# Mutating a nanobody against the tRNA-binding domain of phenylalanine–tRNA ligase

The starting design was a nanobody that set all three CDR loops against the tRNA-binding domain of the phenylalanine–tRNA ligase beta subunit from *Ralstonia nicotianae*. All structures and binding effects here were computed, not measured, and may be mistaken.

Target: APPFSQIVVGHVVEVNKHPDADRLNVCKVDAGTGELLQIVCGAPNVSVGIKVPCALVGAELPPGDDGKPFKIKIGKLRGVESYGMLCSARELKLSEEHGGLLILPEDTPVGADIR

Starting nanobody: EVQLVESGGGLVQPGGSLTLSCAASGFTDSIGYMAWYRQAPGKKRELVAGIDDDGQTEYADSVKGRFTISRDNAKNSVYLQMNSLRAEDTAVYYCAATRFVNYYTEDGAYWGQGTLVTVSS

Numbering is sequential along each chain, and residues are the nanobody's unless assigned to the target. In CDR3, Phe100 and Tyr103 lay against target Phe70 and Met85, while Val101 and Asn102 hydrogen-bonded to target Glu91. CDR1 met the target's Asp65 loop, and Asp52, Asp53 and Glu58 of CDR2 paired with target Arg23, Arg90 and Arg78, respectively.

## Y33F + G108S

The outcome of Y33F + G108S was a predicted gain in binding. Phe33 in CDR1 settled against target Arg23, and Ser108 in CDR3 against target Phe70, where their predecessors had only grazed. Closer packing at either site could explain the gain. This mutant became the working design.

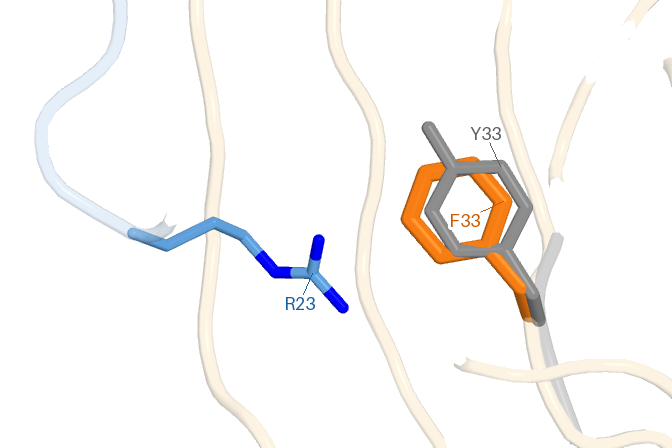
Y33F beside target Arg23, with the old side chain gray, the new one orange and target residues blue. Each close-up shows one of several predicted models, with close polar atoms joined by dashes; the discussion ignores those that don't recur across predictions.

## G26Y + T28F

With G26Y + T28F applied, binding was expected to weaken. In CDR1, Tyr26 found no lasting partner, and Phe28 kept the backbone hydrogen bond to target Asp65 but lost the one from threonine's hydroxyl. Val2 and Ser30 also lost their packing, so the rings may have disturbed the loop.

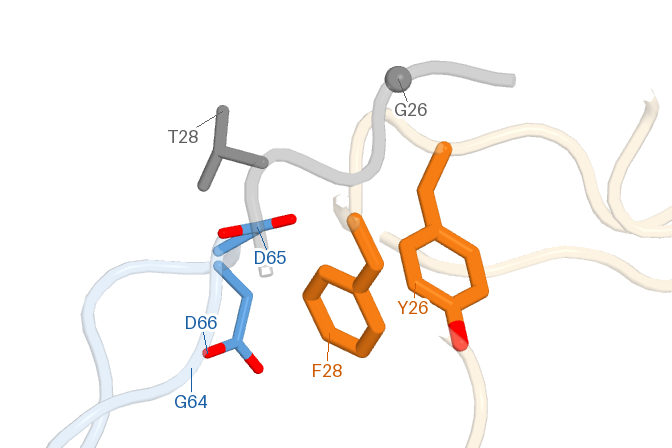
G26Y + T28F near target Gly64, Asp65 and Asp66.

## S30F + F100P

The computed verdict on S30F + F100P was greatly reduced binding. Ser30 had touched target Arg90, and Phe100 had nestled among target Leu61, Phe70, Met85 and Glu91. The mutant could not be placed reliably. Losing a ring from that largely hydrophobic patch was a plausible cause, though S30F may have contributed.

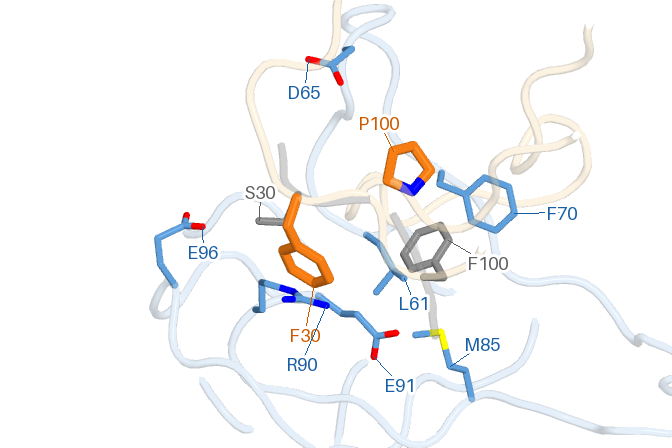
S30F + F100P laid onto the earlier pose, with target Leu61, Phe70, Met85 and Arg90.

## D29T + F100H

D29T + F100H resulted in a predicted loss of binding. Threonine removed the charge that had paired Asp29 with target Lys93, and histidine offered a more polar ring to Phe100's hydrophobic partners. Either could have hurt, but the pose was too uncertain to show new contacts.

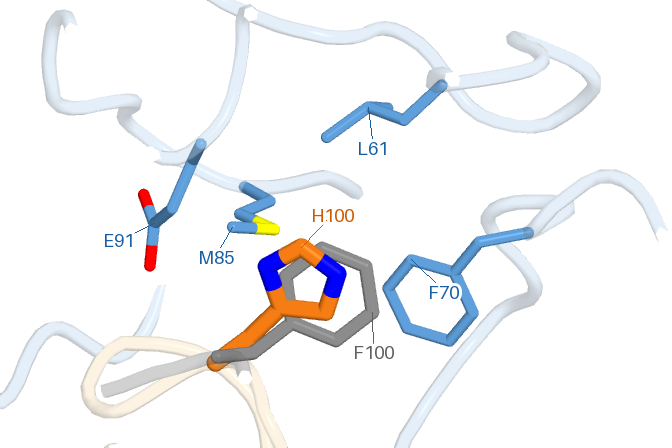
F100H among target Leu61, Phe70, Met85 and Glu91.

## F100M + Y103R

When F100M + Y103R was applied, modelled binding weakened sharply. The two rings lying on target Phe70 and Met85 gave way to flexible chains, one of them charged. No dependable pose emerged, so blaming lost aromatic packing remained an inference.

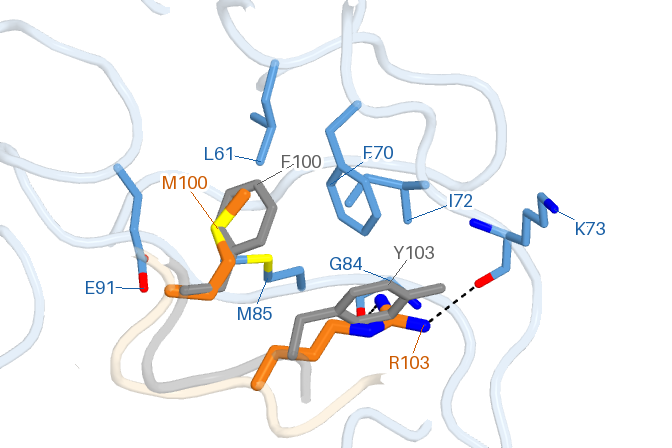
F100M + Y103R with target Leu61, Phe70, Ile72 and Met85.

## F33E + Y103V

The verdict on F33E + Y103V was reduced predicted binding. Phe33 had rested on target Arg23, while Tyr103 had covered target Phe70, Ile72 and Met85 and bonded to the target's Lys73 backbone. Both replacements offered less packing surface, but their placement was too doubtful to apportion the loss.

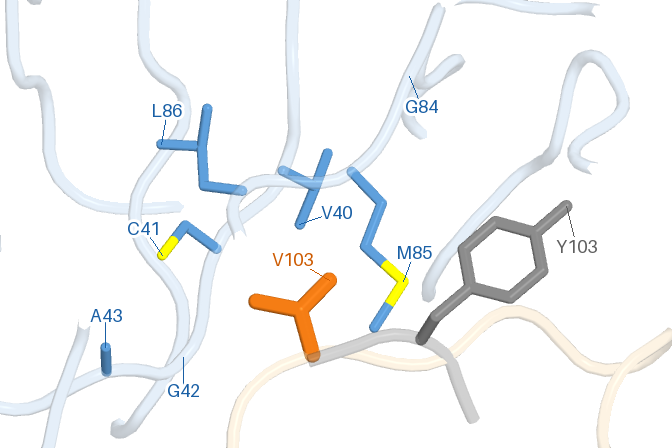
Y103V near target Val40, Cys41, Gly84 and Met85.

## D29W + Y103I

The predicted outcome of D29W + Y103I was a loss of binding. Trp29 traded the salt bridge to target Lys93 for packing on that lysine and target Pro62 to Gly64, plus a hydrogen bond to the target's Pro63 backbone. Ile103 lost the tyrosine's contacts, and Asn102 let go of the backbone of target Gly42 and Ala43. The new contacts apparently did not cover these costs.

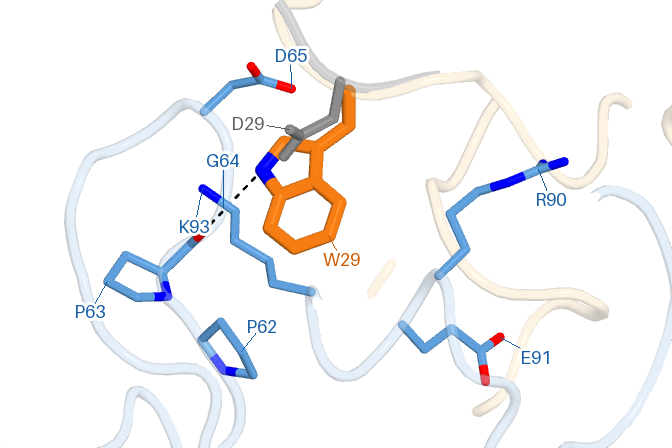
D29W with target Pro62, Pro63, Gly64 and Lys93.

## D54Y + E58D

With D54Y + E58D in CDR2, binding was expected to strengthen. Asp54 had hydrogen-bonded to target His98, whereas Tyr54 spread over target Pro44 and His98 to Gly100, bonding to the backbone there. The shorter Asp58 kept the salt bridge to target Arg78 and packed against target Ala21 and Arg23. Broader coverage or a better-fitting acid could have helped, and both mutations entered the working design.

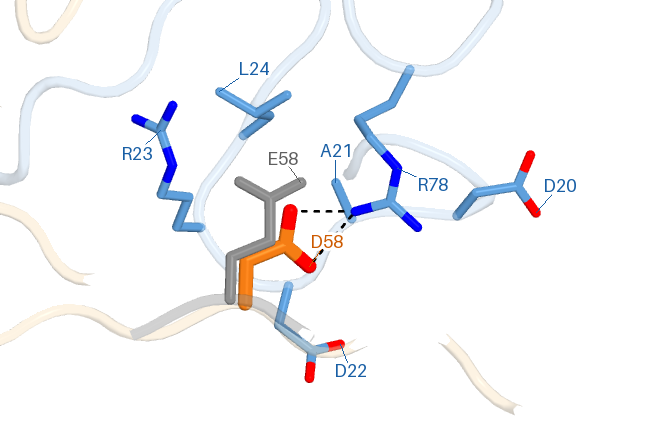
E58D with target Ala21, Arg23 and Arg78.

## S30P + Y54D

The computed verdict on S30P + Y54D was essentially unchanged binding. Pro30 touched target Arg90 as serine had. Restoring Asp54 gave up the tyrosine's packing, while Asp52 regained a salt bridge to target Arg23. This hinted that E58D mattered more in the previous gain, unless proline compensated here. The working design kept Ser30 and Tyr54.

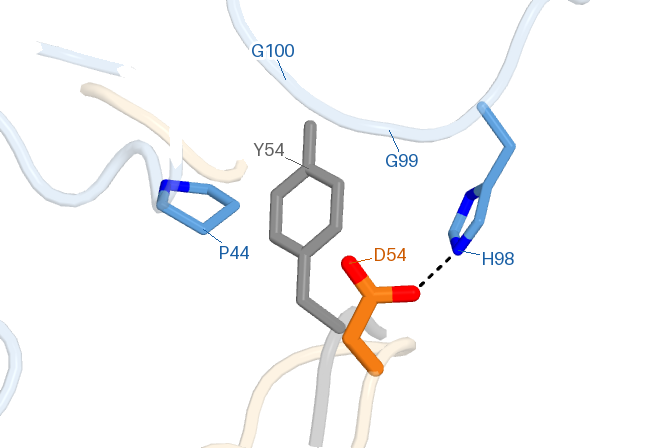
Y54D beside target Pro44, His98, Gly99 and Gly100.

## V101R + N102M

V101R + N102M brought a predicted loss of binding. Arg101 preserved valine's backbone hydrogen bonds and reached the backbone of target His98. Asn102 had bonded to target Glu91 and the backbone of target Gly42, Ala43 and Leu86, but Met102 merely leaned on target Cys41. Losing the amide's network seemed the likelier cause.

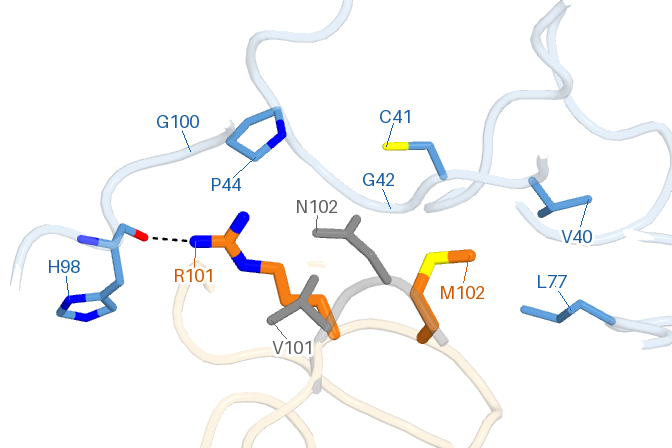
V101R + N102M with target Cys41, Gly42 and His98.

## Q56R + Y103R

When Q56R + Y103R was applied, modelled binding weakened. Arg56 in CDR2 kept glutamine's contacts with target Gly42 and Pro44 but put a positive charge near target Arg23. Arg103 bonded to the backbone of target Lys73 and Gly84 while leaving target Phe70 and Ile72. Extra positive charge may have suited this basic neighborhood poorly.

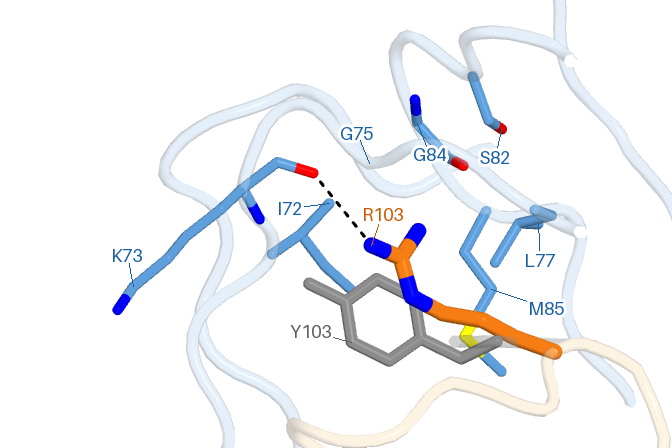
Y103R with target Ile72, Lys73, Gly84 and Met85.

## F27W + S108R

The verdict on F27W + S108R was about the same predicted binding. Trp27 in CDR1, like phenylalanine, hardly reached target Asp65. Arg108 stayed on target Phe70 and added a hydrogen bond to the target's Lys71 backbone, perhaps offset by repulsion from target Lys73. Neither mutation was kept.

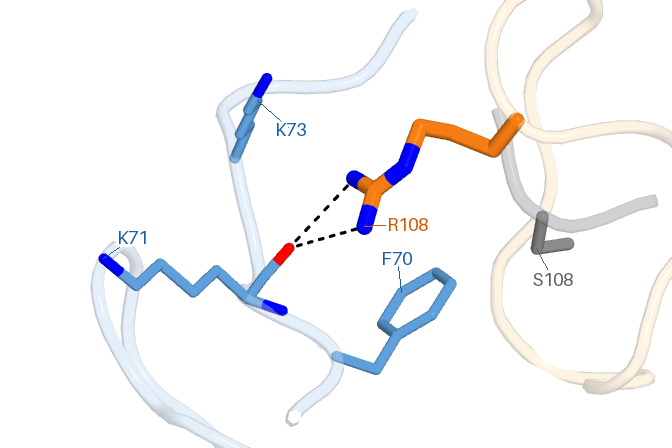
S108R beside target Phe70, Lys71 and Lys73.

## D52L + D58W

The outcome of D52L + D58W was a large predicted loss of binding. Asp52 had only skirted target Arg23 in the working design, but Asp58 had packed against it and paired with target Arg78. No trustworthy pose was found. Replacing two acids with bulky hydrophobic groups probably spoiled the match to these arginines.

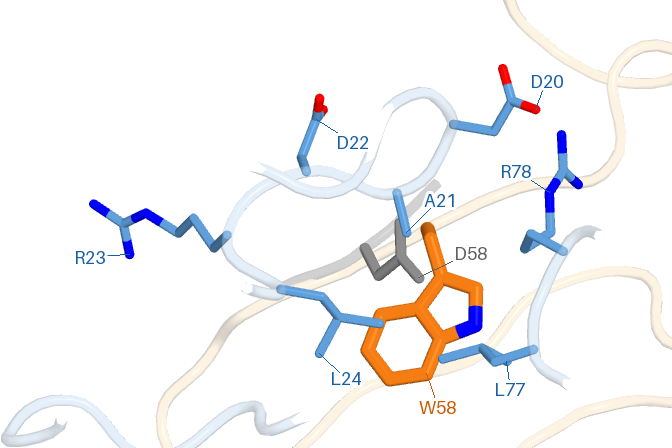
D58W near target Ala21, Arg23 and Arg78.

## T28S + Q56H

With T28S + Q56H, binding was expected to hold steady. Ser28 retained a hydroxyl and threonine's hydrogen bonds to target Asp65. His56 lost glutamine's bond to target Gly42 and most of its contact with target Pro44, suggesting that these contributed little. The working design stood.

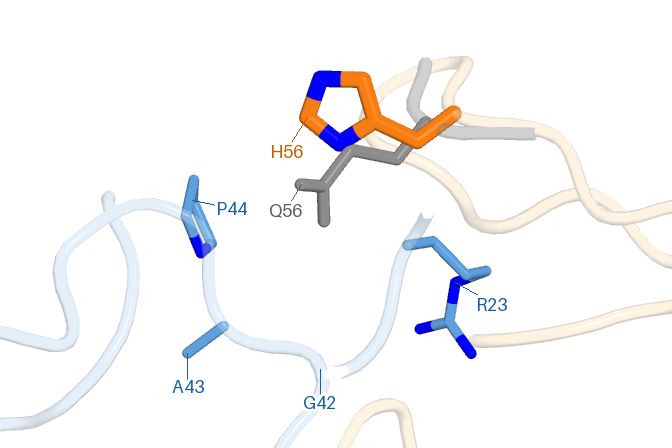
Q56H with target Arg23, Gly42 and Pro44.

## T28I + Y103E

The computed verdict on T28I + Y103E was no real change in binding. Ile28 kept only the backbone bond to target Asp65, and Glu103 abandoned the tyrosine's hydrophobic patch. Asp29 and Asp58 picked up contacts, but these did not clearly explain the tolerance. The mutant was set aside.

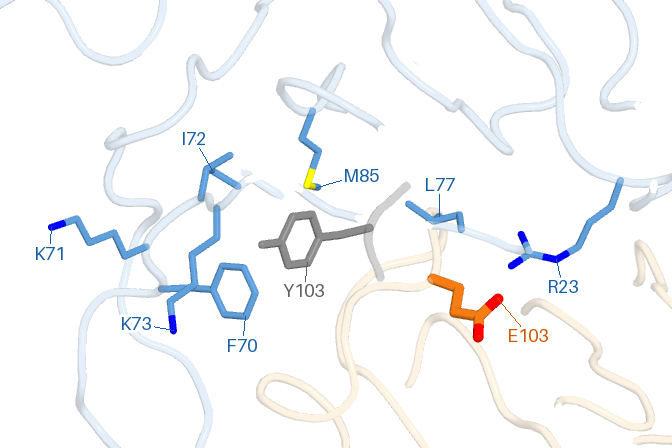
Y103E with target Arg23, Phe70, Ile72 and Leu77.

## Y103T + Y104R

Y103T + Y104R produced no real change in predicted binding. Thr103 only brushed target Leu77. Arg104, replacing a tyrosine that had lain on target Lys76, took over contact with target Phe70 and the target's Lys73 backbone. It may have covered for its neighbor, but neither was carried forward.

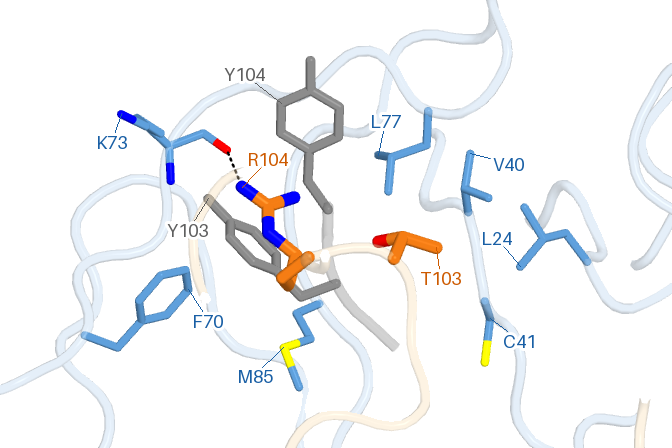
Y103T + Y104R with target Phe70, Lys73 and Leu77.

## F33Y + Y103E

When F33Y + Y103E was applied, modelled binding stayed about level. Tyr33 packed against target Arg23 as phenylalanine had. Glu103 this time formed a salt bridge with that arginine and touched target Leu24, Val40 and Leu77, while Tyr104 moved onto target Met85. The rearrangement possibly made up for the missing ring, and the working design was unaltered.

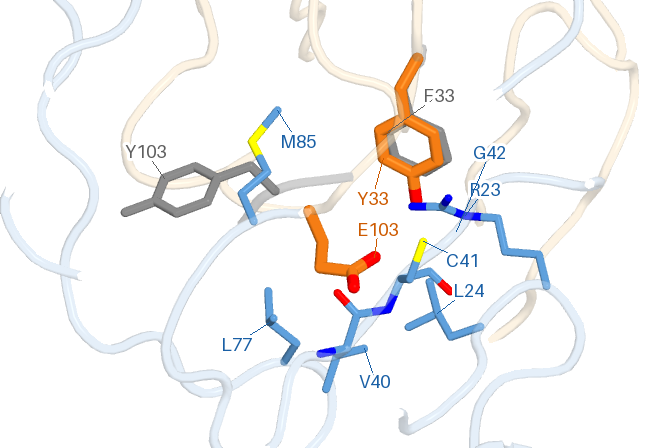
F33Y + Y103E with target Arg23, Leu24, Val40 and Leu77.

## G26A + Y103W

The verdict on G26A + Y103W was effectively unchanged predicted binding. Ala26 remained at the fringe of target Asp65. Trp103 covered more surface, including target Phe70, Leu77 and Met85, but lost target Ile72 and the hydrogen bond to the target's Lys73 backbone. The trade appeared even and was not adopted.

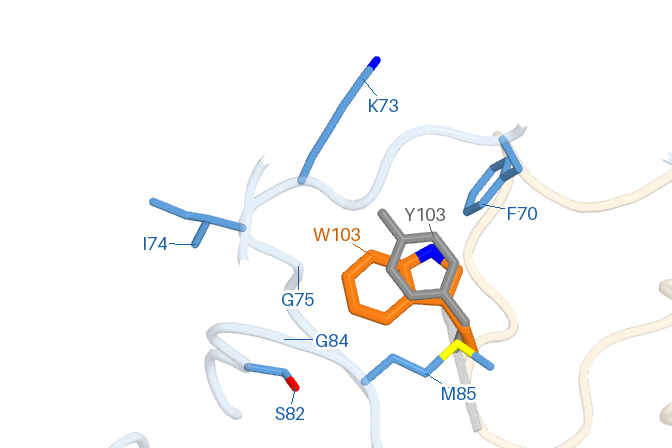
Y103W with target Phe70, Lys73, Gly75 and Met85.

## D29E + Y104V

The outcome of D29E + Y104V was a predicted gain in binding. Glu29 kept the salt bridge to target Lys93 and remained near target Asp65, though without aspartate's bond to its backbone. Val104 left target Lys76 and made little contact itself. Elsewhere, Thr105 settled on target Leu77, and Asp58 and Arg99 bonded to the backbone of target Asp22 and Glu91, respectively, so the benefit may have been indirect. Both mutations were kept.

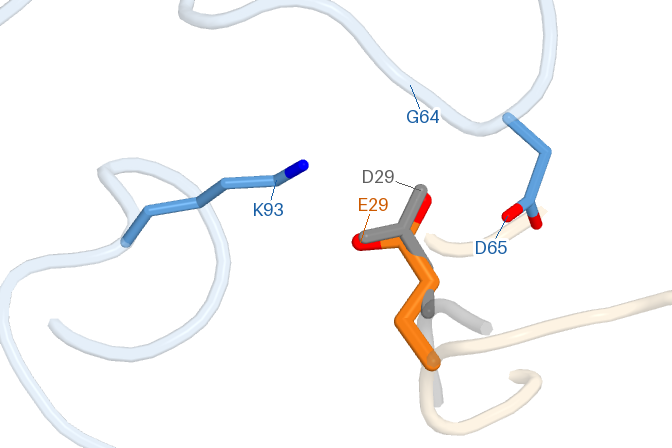
D29E beside target Gly64, Asp65 and Lys93.

## The resulting design

The best design carried D29E + Y33F + D54Y + E58D + Y104V + G108S. It had a confidently modelled interface and was predicted to bind far better than the start.

Final nanobody: EVQLVESGGGLVQPGGSLTLSCAASGFTESIGFMAWYRQAPGKKRELVAGIDDYGQTDYADSVKGRFTISRDNAKNSVYLQMNSLRAEDTAVYYCAATRFVNYVTEDSAYWGQGTLVTVSS

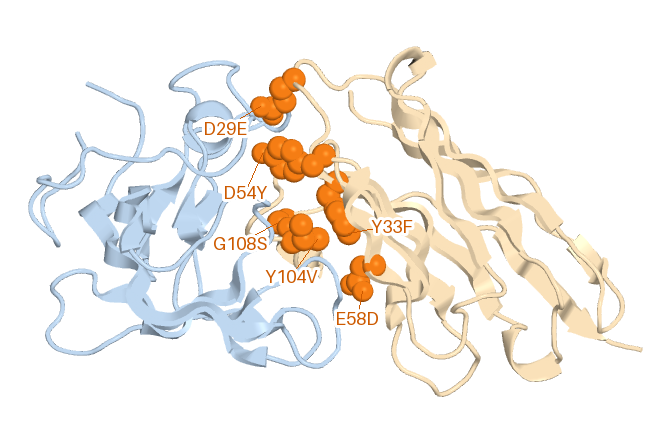
The final complex, with the target pale blue, the nanobody pale orange and side chains differing from the start as orange spheres.

## What this target wants from a binder

Because mutations came in pairs, preferences at single positions remain inferences. In CDR3, the predictions favored Phe100 on the target's Leu61, Phe70 and Met85 patch, and the small amide of Asn102 bonding to target Glu91 and nearby backbone. Around that core they favored acids facing basic residues: Asp58 at target Arg78, Glu29 at target Lys93, and the never-varied Asp53 at target Arg90.

An aromatic ring at position 33, Tyr54, Val104 and Ser108 accompanied predicted gains, although Tyr54 appeared replaceable. Position 103 was more permissive than its contacts suggested. Tryptophan, threonine and glutamate were tolerated, whereas arginine, valine and isoleucine appeared only in losing pairs.

The predictions argued against replacing Phe100 or Asn102, crowding positions 26 and 28 with rings, adding positive charge beside target Arg23, and exchanging the acids at positions 52 and 58 for hydrophobic bulk.